The target is a dinitrogenase iron-molybdenum cofactor biosynthesis domain-containing protein from Arcobacteraceae.

Target sequence: MIAIPVKTDKEDTAVSTLFGKAKYFALIDNNKINIVKNEQSGGKAVVKWLKNQNVDTLITSHIGERPFTLLSDLNIKAYFAGNKRVELKEILLKYADGELAILDDYTFQTLIKEDKEHTKRCSTKK

Starting minibinder: GQEDEEEQQFRRIIRIIIQLLLRSRDRRERERFIRRIRRIARRNRRFRRFIRRAIRILRRRFRRRRRRRRQQ

Predicted starting complex, target first:
């Protein structure tokens, strides 16, 4: 089962910029997609919920460090959805075509943590 | 094995995308996805027949719309 945080419950939705506070998750199982409301509080609770749903794959544009560690401990594979707005259909095709980077310790640090720090510093330029 | 599972996952995802595109009225979106799916078929001989069938399904809906416009 694949899980993707999404902005709305509509089929033309986009990948959420949030993980623990994402409003919805798209769950892909067999040939079906089901978009469900996120009722968890925080990223670690979401990861535990994903495991209980038998999710083995997460596609996300953001995740906190503590939830990411738990995700790895529970053997849920994570893929990076990018920094730009992307529709659910598009990210699914990119995943199927092998275009998405795997989130491991190196890519999590580079693509999620370090990208935020560099953007923050650049915004204070005088 | 591993390759069979990856092939099955690819087919499942493409079927979902086809279902979503059939419900969409965005012609430009369908043509964009058809072009990308064709590119995947060029790189992967195992998926050629499956992808040709997928495009045929999408084009059948497209041909029905084209016939209606000509009759007006």
């Amino acid at each position: 089962m694949i899980a993707i945080p999404v902005k709305t419950d509509k089929e033309d939705t986009a990948v959420s910029t949030l993980f623990g506070k994402a409003k919805y998750f798209a769950l892909i199982d067999n040939n079906k997609i089901n978009i469900v409301k996120n009722e968890q509080s925080g990223g670690k609770a979401v990861v535990k919920w994903l495991k209980n749903q038998n999710v083995d794959t997460l596609i996300t544009s953001h995740i906190g460090e503590r939830p990411f560690t738990l995700l790895s401990d529970l053997n849920i594979k994570a893929y990076f959805a990018g920094n730009k707005r992307v529709e659910l259909k598009e990210i699914l095709l990119k995943y199927a075509d092998g275009e998405l980077a795997i989130l491991d310790d190196y890519t999590f640090q580079t693509l999620i943590k370090e990208d935020k720090e560099h953007t923050k510093r650049c915004s204070t330029k005088k | 094995g591993q390759e069979d599972e990856e092939e099955q996952q690819f087919r499942r995802i493409i079927r979902i995308i086809i279902q979503l595109l059939l419900r969409s009225r965005d012609r430009r979106e369908r043509e964009r996805f058809i072009r990308r799916i064709r590119r995947i078929a060029r790189r992967n001989r195992r998926f050629r027949r499956f992808i040709r069938r997928a495009i045929r399904i999408l084009r059948r809906r497209f041909r029905r719309r084209r016939r209606r416009r000509r009759q007006q």

All structures and binding effects described here are computed predictions, not measurements.

The first step is Glu29→Leu, in the binder's second helix. Glu29 forms a salt bridge with the target's Lys89 and lies near its like-charged Glu87. What the swap produces is much weaker predicted binding than the starting design, which remains the reference. The variant has no reliable placement on the target, suggesting that the attraction to Lys89 outweighs any repulsion from Glu87.

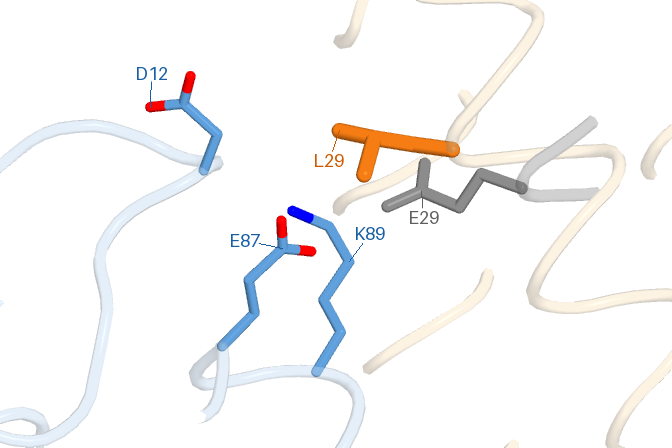
Glu29→Leu near target Glu87 and Lys89, with the old side chain gray, the new one orange and target residues blue. Dashes in these pictures mark polar contacts in a single prediction; only those that persist from model to model count as bonds in the text.

Next comes Ile13→Leu + Phe33→Ser. Ile13, in the first helix, rests against the target's Ile2, Leu92, Tyr95 and Ala96; Phe33, in the second, covers its Lys89, Glu90 and Leu93. These swaps modify the binder, and its predicted affinity falls sharply. No dependable complex emerges. Serine removes a broad nonpolar surface and leucine reshapes another, so either could be responsible.

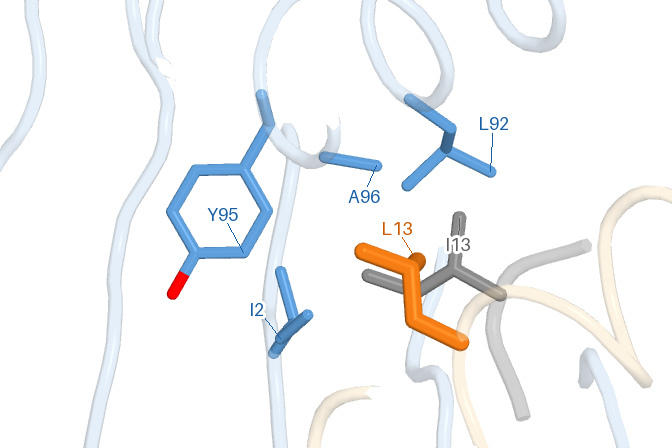
Ile13→Leu with target Ile2, Leu92, Tyr95 and Ala96.

In Ile16→Phe + Arg36→Gln, the isoleucine starts against the target's Asn31, Lys32 and Ile33, while the arginine pairs with its Glu90 and Glu99 and touches Leu93. The predicted result is a large loss relative to the reference. Phe16 now meets Ile33 and Leu92, and Gln36 keeps only Leu93. The ring may fit poorly, but its effect cannot be separated from the lost salt bridges.

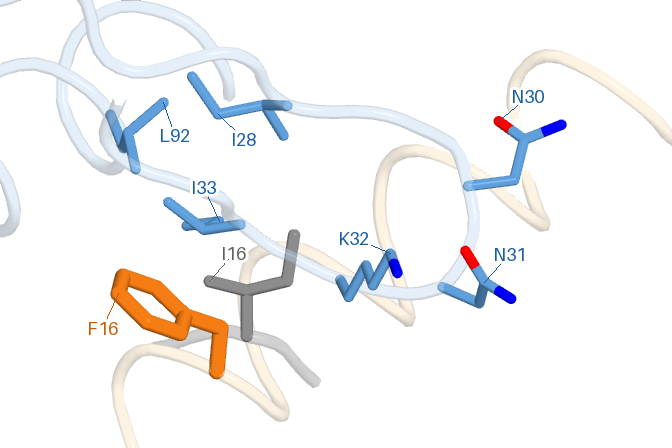
Ile16→Phe among target Asn31, Lys32, Ile33 and Leu92.

Gln19→Arg changes a first-helix residue with no lasting target contact. Once it is in the sequence, expected affinity is about the same, and the reference stays. Arg19 donates a hydrogen bond to the backbone of target Asn31, perhaps gaining only enough to pay for immobilizing a flexible side chain.

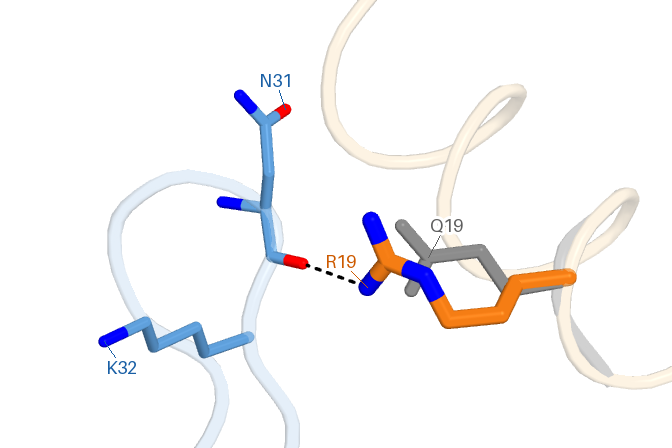
Gln19→Arg beside target Asn31 and Lys32.

Gln19→Arg + Phe33→Ser + Arg36→Thr combines that swap with changes to two residues touching the target's Glu90 and Leu93. With all three, modelled binding weakens greatly, and the binder's position becomes uncertain. Since Arg19 alone is neutral, suspicion falls on the two second-helix swaps.

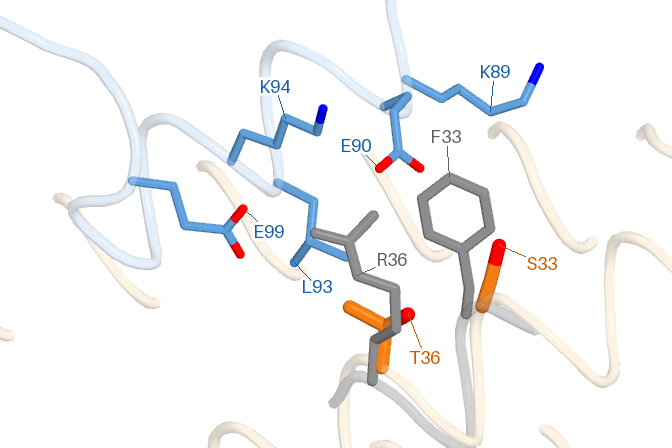
Arg36→Thr + Phe33→Ser laid onto the earlier design's pose, near target Lys89, Glu90, Leu93 and Glu99.

Phe10→His + Ile17→Gln + Leu21→Glu alters the first helix, where Phe10 touches target Ala96, Ile17 touches Leu92 and Leu93, and Leu21 touches Lys89. The variant is predicted to bind far less tightly than the reference, and it finds no convincing pose. All three replacements are more polar, and together they probably spoil the face that buries the target's helix.

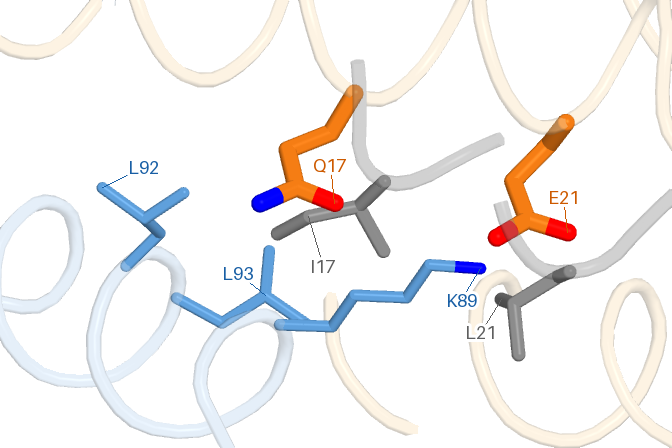
Ile17→Gln + Leu21→Glu facing target Lys89, Leu92 and Leu93.

The next step is Arg12→Asn + Glu29→Leu + Arg36→Thr. Arg12 lies against the target's loop residues Asn30 and Asn31, while Glu29 and Arg36 supply salt bridges. What this combination produces is much weaker computed binding. Asn12 retains Asn30, Leu29 touches Lys89, and Thr36 keeps Leu93. The binder's Arg32 picks up target Glu90, but Phe33 loses Lys89 and Glu90. Leu29, already damaging alone, could account for the drop.

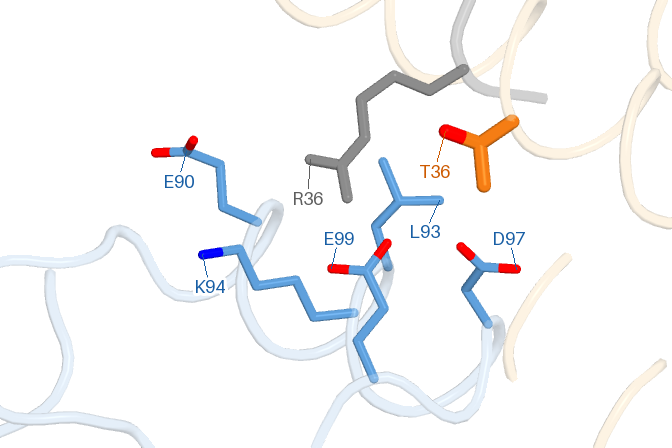
Arg36→Thr near target Glu90, Leu93, Asp97 and Glu99.

In Arg27→Asp + Ile40→Met + Arg69→Asp, only Ile40 has steady target contacts, with Leu93 and Asp97. The binder's predicted affinity rises, and all three swaps enter the reference. Met40 keeps the same partners, and neither aspartate engages the target. Elsewhere, the binder's Ile17 reaches target Lys89, Arg32 pairs with Glu87, and Arg43 adds Glu99 to its existing partner Asp97. Methionine's flexibility may help, as may reducing the binder's heavy positive charge, but no swap can be credited individually.

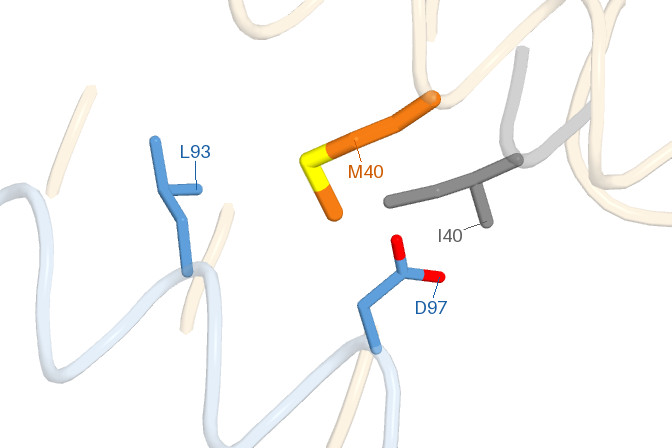
Ile40→Met against target Leu93 and Asp97.

Arg36→Ala shortens the side chain that bridges to the target's Glu90 and Glu99. The computed result is a large loss relative to the new reference. Ala36 only grazes Leu93, Ile17 loses Lys89, and the binder's Asn44 loses a hydrogen bond to target Asp97. Alanine offers neither charge nor much bulk, and this step cannot tell which matters more.

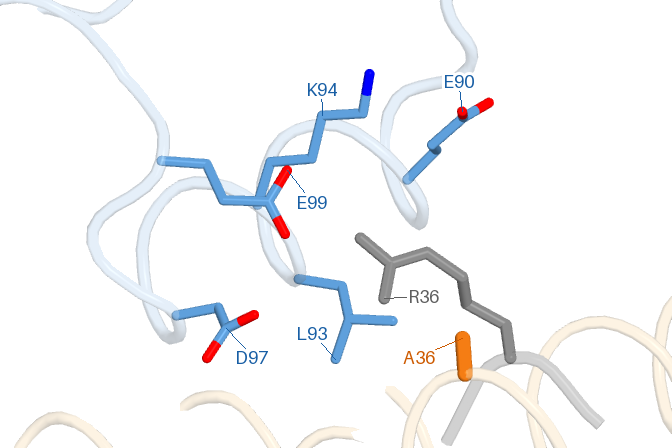
Arg36→Ala with target Glu90, Leu93, Asp97 and Glu99.

Arg12→Asn is now made alone, at a residue that touches target Asn30 in the reference. Once it is in the sequence, predicted affinity is higher, and the swap is carried forward. Asn12 lies against both Asn30 and Asn31. A short, neutral amide may suit this polar loop, a benefit that the other swaps in the earlier combination could have masked.

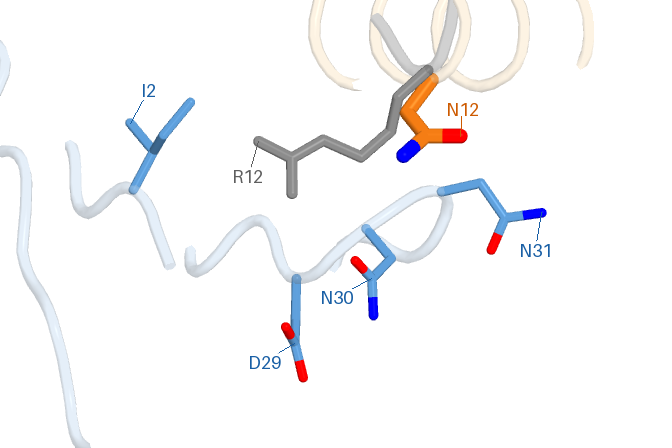
Arg12→Asn beside target Asn30 and Asn31.

Glu29→Arg + Phe33→Glu replaces the charged partner of target Lys89 and the ring covering Lys89, Glu90 and Leu93. With this pair, modelled binding weakens severely. Arg29 touches Asp12 and pairs with Glu87, which Arg32 loses, while Glu33 sits near that same acid and leaves Leu93. The binder's Arg23 also loses its salt bridge to target Glu11. The new ion pair apparently cannot offset these disruptions.

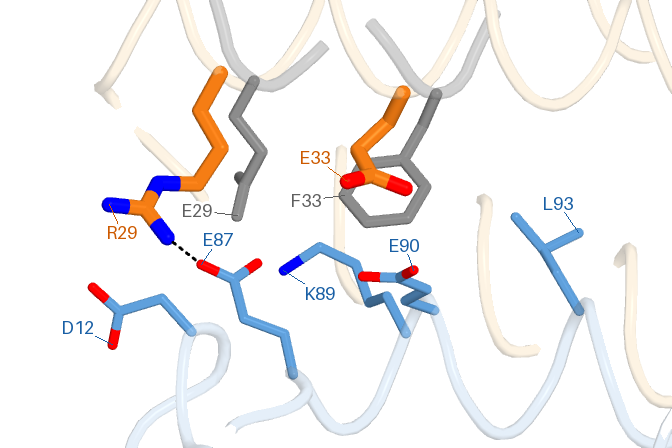
Phe33→Glu + Glu29→Arg around target Asp12, Glu87, Lys89 and Leu93.

Arg36→Thr is then tested alone. Here Arg36 touches target Leu93 and forms salt bridges with Glu90, Asp97 and Glu99. The variant is predicted to bind about as tightly as the reference, which keeps its arginine. Thr36 holds only Leu93, so the salt bridges appear dispensable in this background. The contrast with alanine suggests that enough bulk to cover Leu93 matters more.

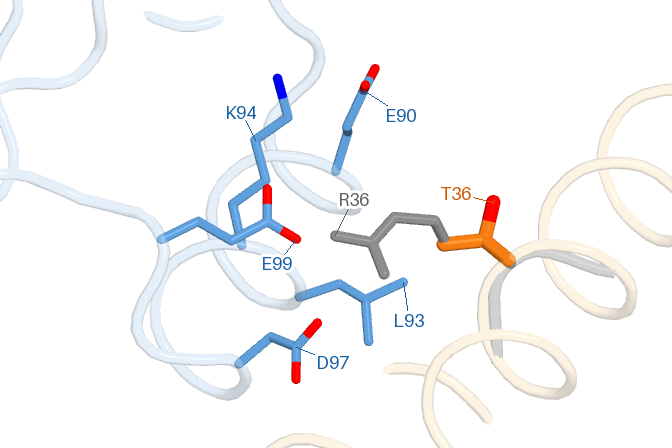
Arg36→Thr among target Glu90, Leu93, Asp97 and Glu99.

Glu29→Leu returns in the current reference, where the glutamate still pairs with target Lys89. What it produces is far weaker predicted binding. Leu29 touches the lysine without balancing its charge, Arg32 switches from Glu87 to Glu90, and Asn44 lets go of Asp97. Nonpolar contact seems a poor substitute for this salt bridge, which may help align the second helix.

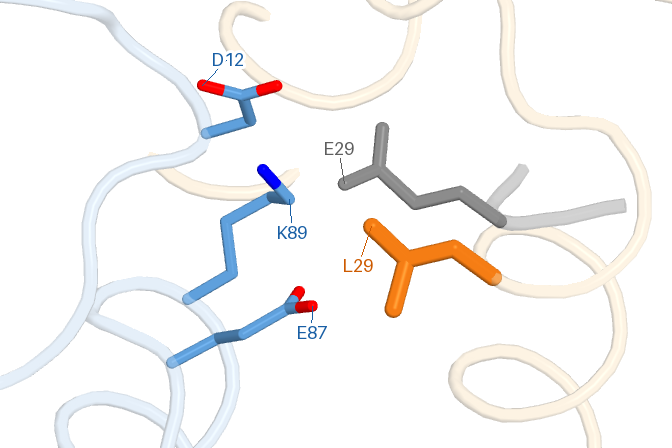
Glu29→Leu with target Asp12, Glu87 and Lys89.

Ile17→Val + Phe62→Val trims one residue touching the target's Lys89, Leu92 and Leu93, and another, in the third helix, with no steady target contact. The binder's expected affinity rises, and both swaps join the reference. Val17 keeps the leucines but gives up Lys89; Val62 stays out of the interface. Valine preserves the nonpolar character that the earlier glutamine lacked, but the contacts do not explain the gain or show which swap supplies it.

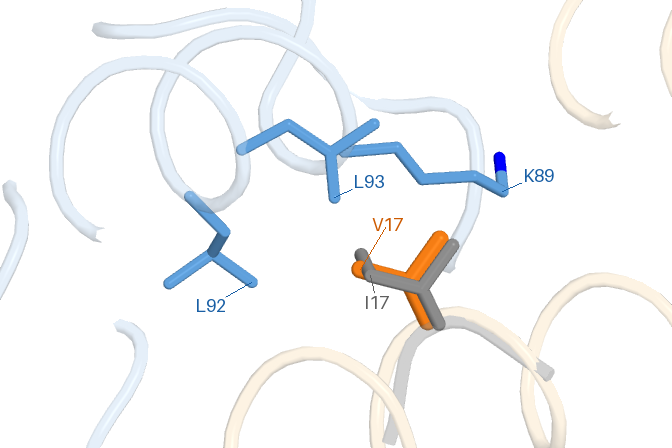
Ile17→Val facing target Lys89, Leu92 and Leu93.

In Gln19→Arg + Glu29→Leu + Phe33→Ser, Gln19 initially brushes target Asn31, Glu29 pairs with Lys89, and Phe33 spans Glu87, Lys89, Glu90 and Leu93. The predicted result is a steep loss relative to the reference. Arg19 bonds to the Asn31 backbone, but Leu29 has no salt bridge and Ser33 scarcely reaches Leu93. Arg36 also leaves Asp97 and approaches the target's like-charged Lys94. The second helix has probably lost too much support.

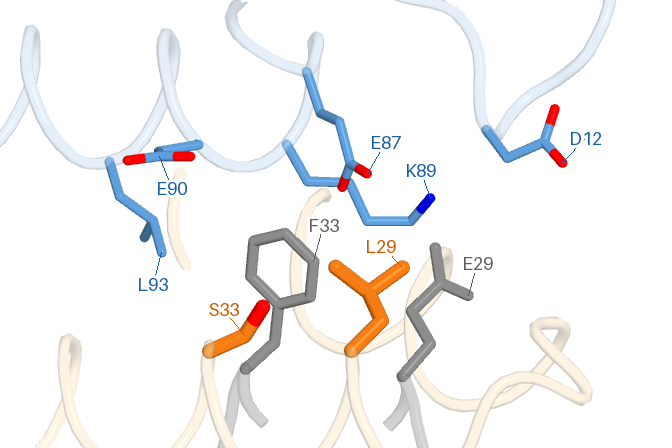
Phe33→Ser + Glu29→Leu near target Glu87, Lys89, Glu90 and Leu93.

Arg25→His + Phe33→Ser changes a binder loop residue with no steady target contact, along with that same broad ring. Once both are in the sequence, computed affinity is much lower. Neither new residue holds the target. Losing the ring is the likelier cause, since every variant lacking it fares poorly, although it is never replaced alone.

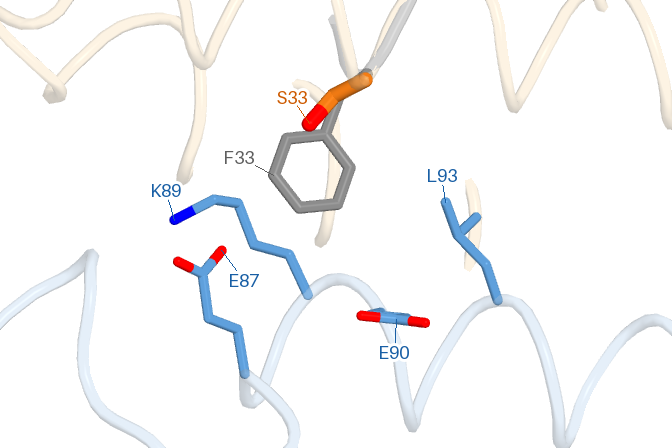
Phe33→Ser opposite target Glu87, Lys89, Glu90 and Leu93.

Gln19→Arg is made alone again, where the glutamine now lightly touches target Asn31. With it, predicted binding holds roughly steady, and the reference is unchanged. The backbone hydrogen bond to Asn31 reappears, while Phe33 loses Glu87. As before, an added hydrogen bond seems to bring no net benefit.

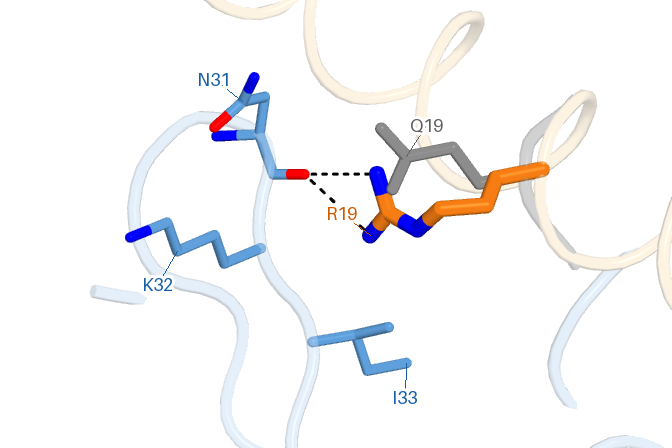
Gln19→Arg near target Asn31, Lys32 and Ile33.

The best design carries Arg12→Asn + Ile17→Val + Arg27→Asp + Ile40→Met + Phe62→Val + Arg69→Asp. It is predicted to bind far better than the start, with a confidently modelled interface.

Final sequence: GQEDEEEQQFRNIIRIVIQLLLRSRDDRERERFIRRIRRMARRNRRFRRFIRRAIRILRRRVRRRRRRDRQQ

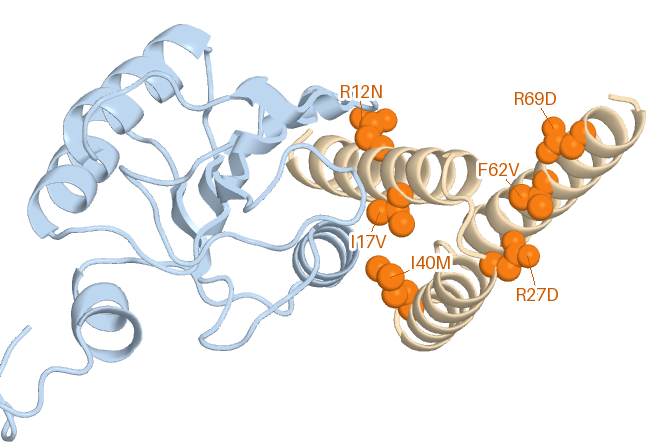
The final complex, with the target pale blue, the binder pale orange and side chains that differ from the start as orange spheres.

The predictions favor a binder whose first two helices present a nonpolar face to the target's helix around Leu92, Leu93, Tyr95 and Ala96. Phe10, Ile13, Val17 and Leu21 line that helix from one side, and Phe33, Ile37 and Met40 meet Leu93 from the other, while Ile16 and Leu20 reach the neighboring strand at Ile33. A large hydrophobic side chain appears especially valuable at binder position 33.

Around this core, the predictions favor an acid at binder position 29 for target Lys89 and a short amide at 12 for Asn30 and Asn31. Position 36 accepts arginine or threonine, and 19 accepts glutamine or arginine. The binder's Arg23, Arg32 and Arg43 complement the target's acidic rim, though their individual worth is untested. The changes to avoid are removing the acid at 29, shrinking 36 to alanine and, on the evidence of combined swaps, making position 33 or the first helix's nonpolar face polar.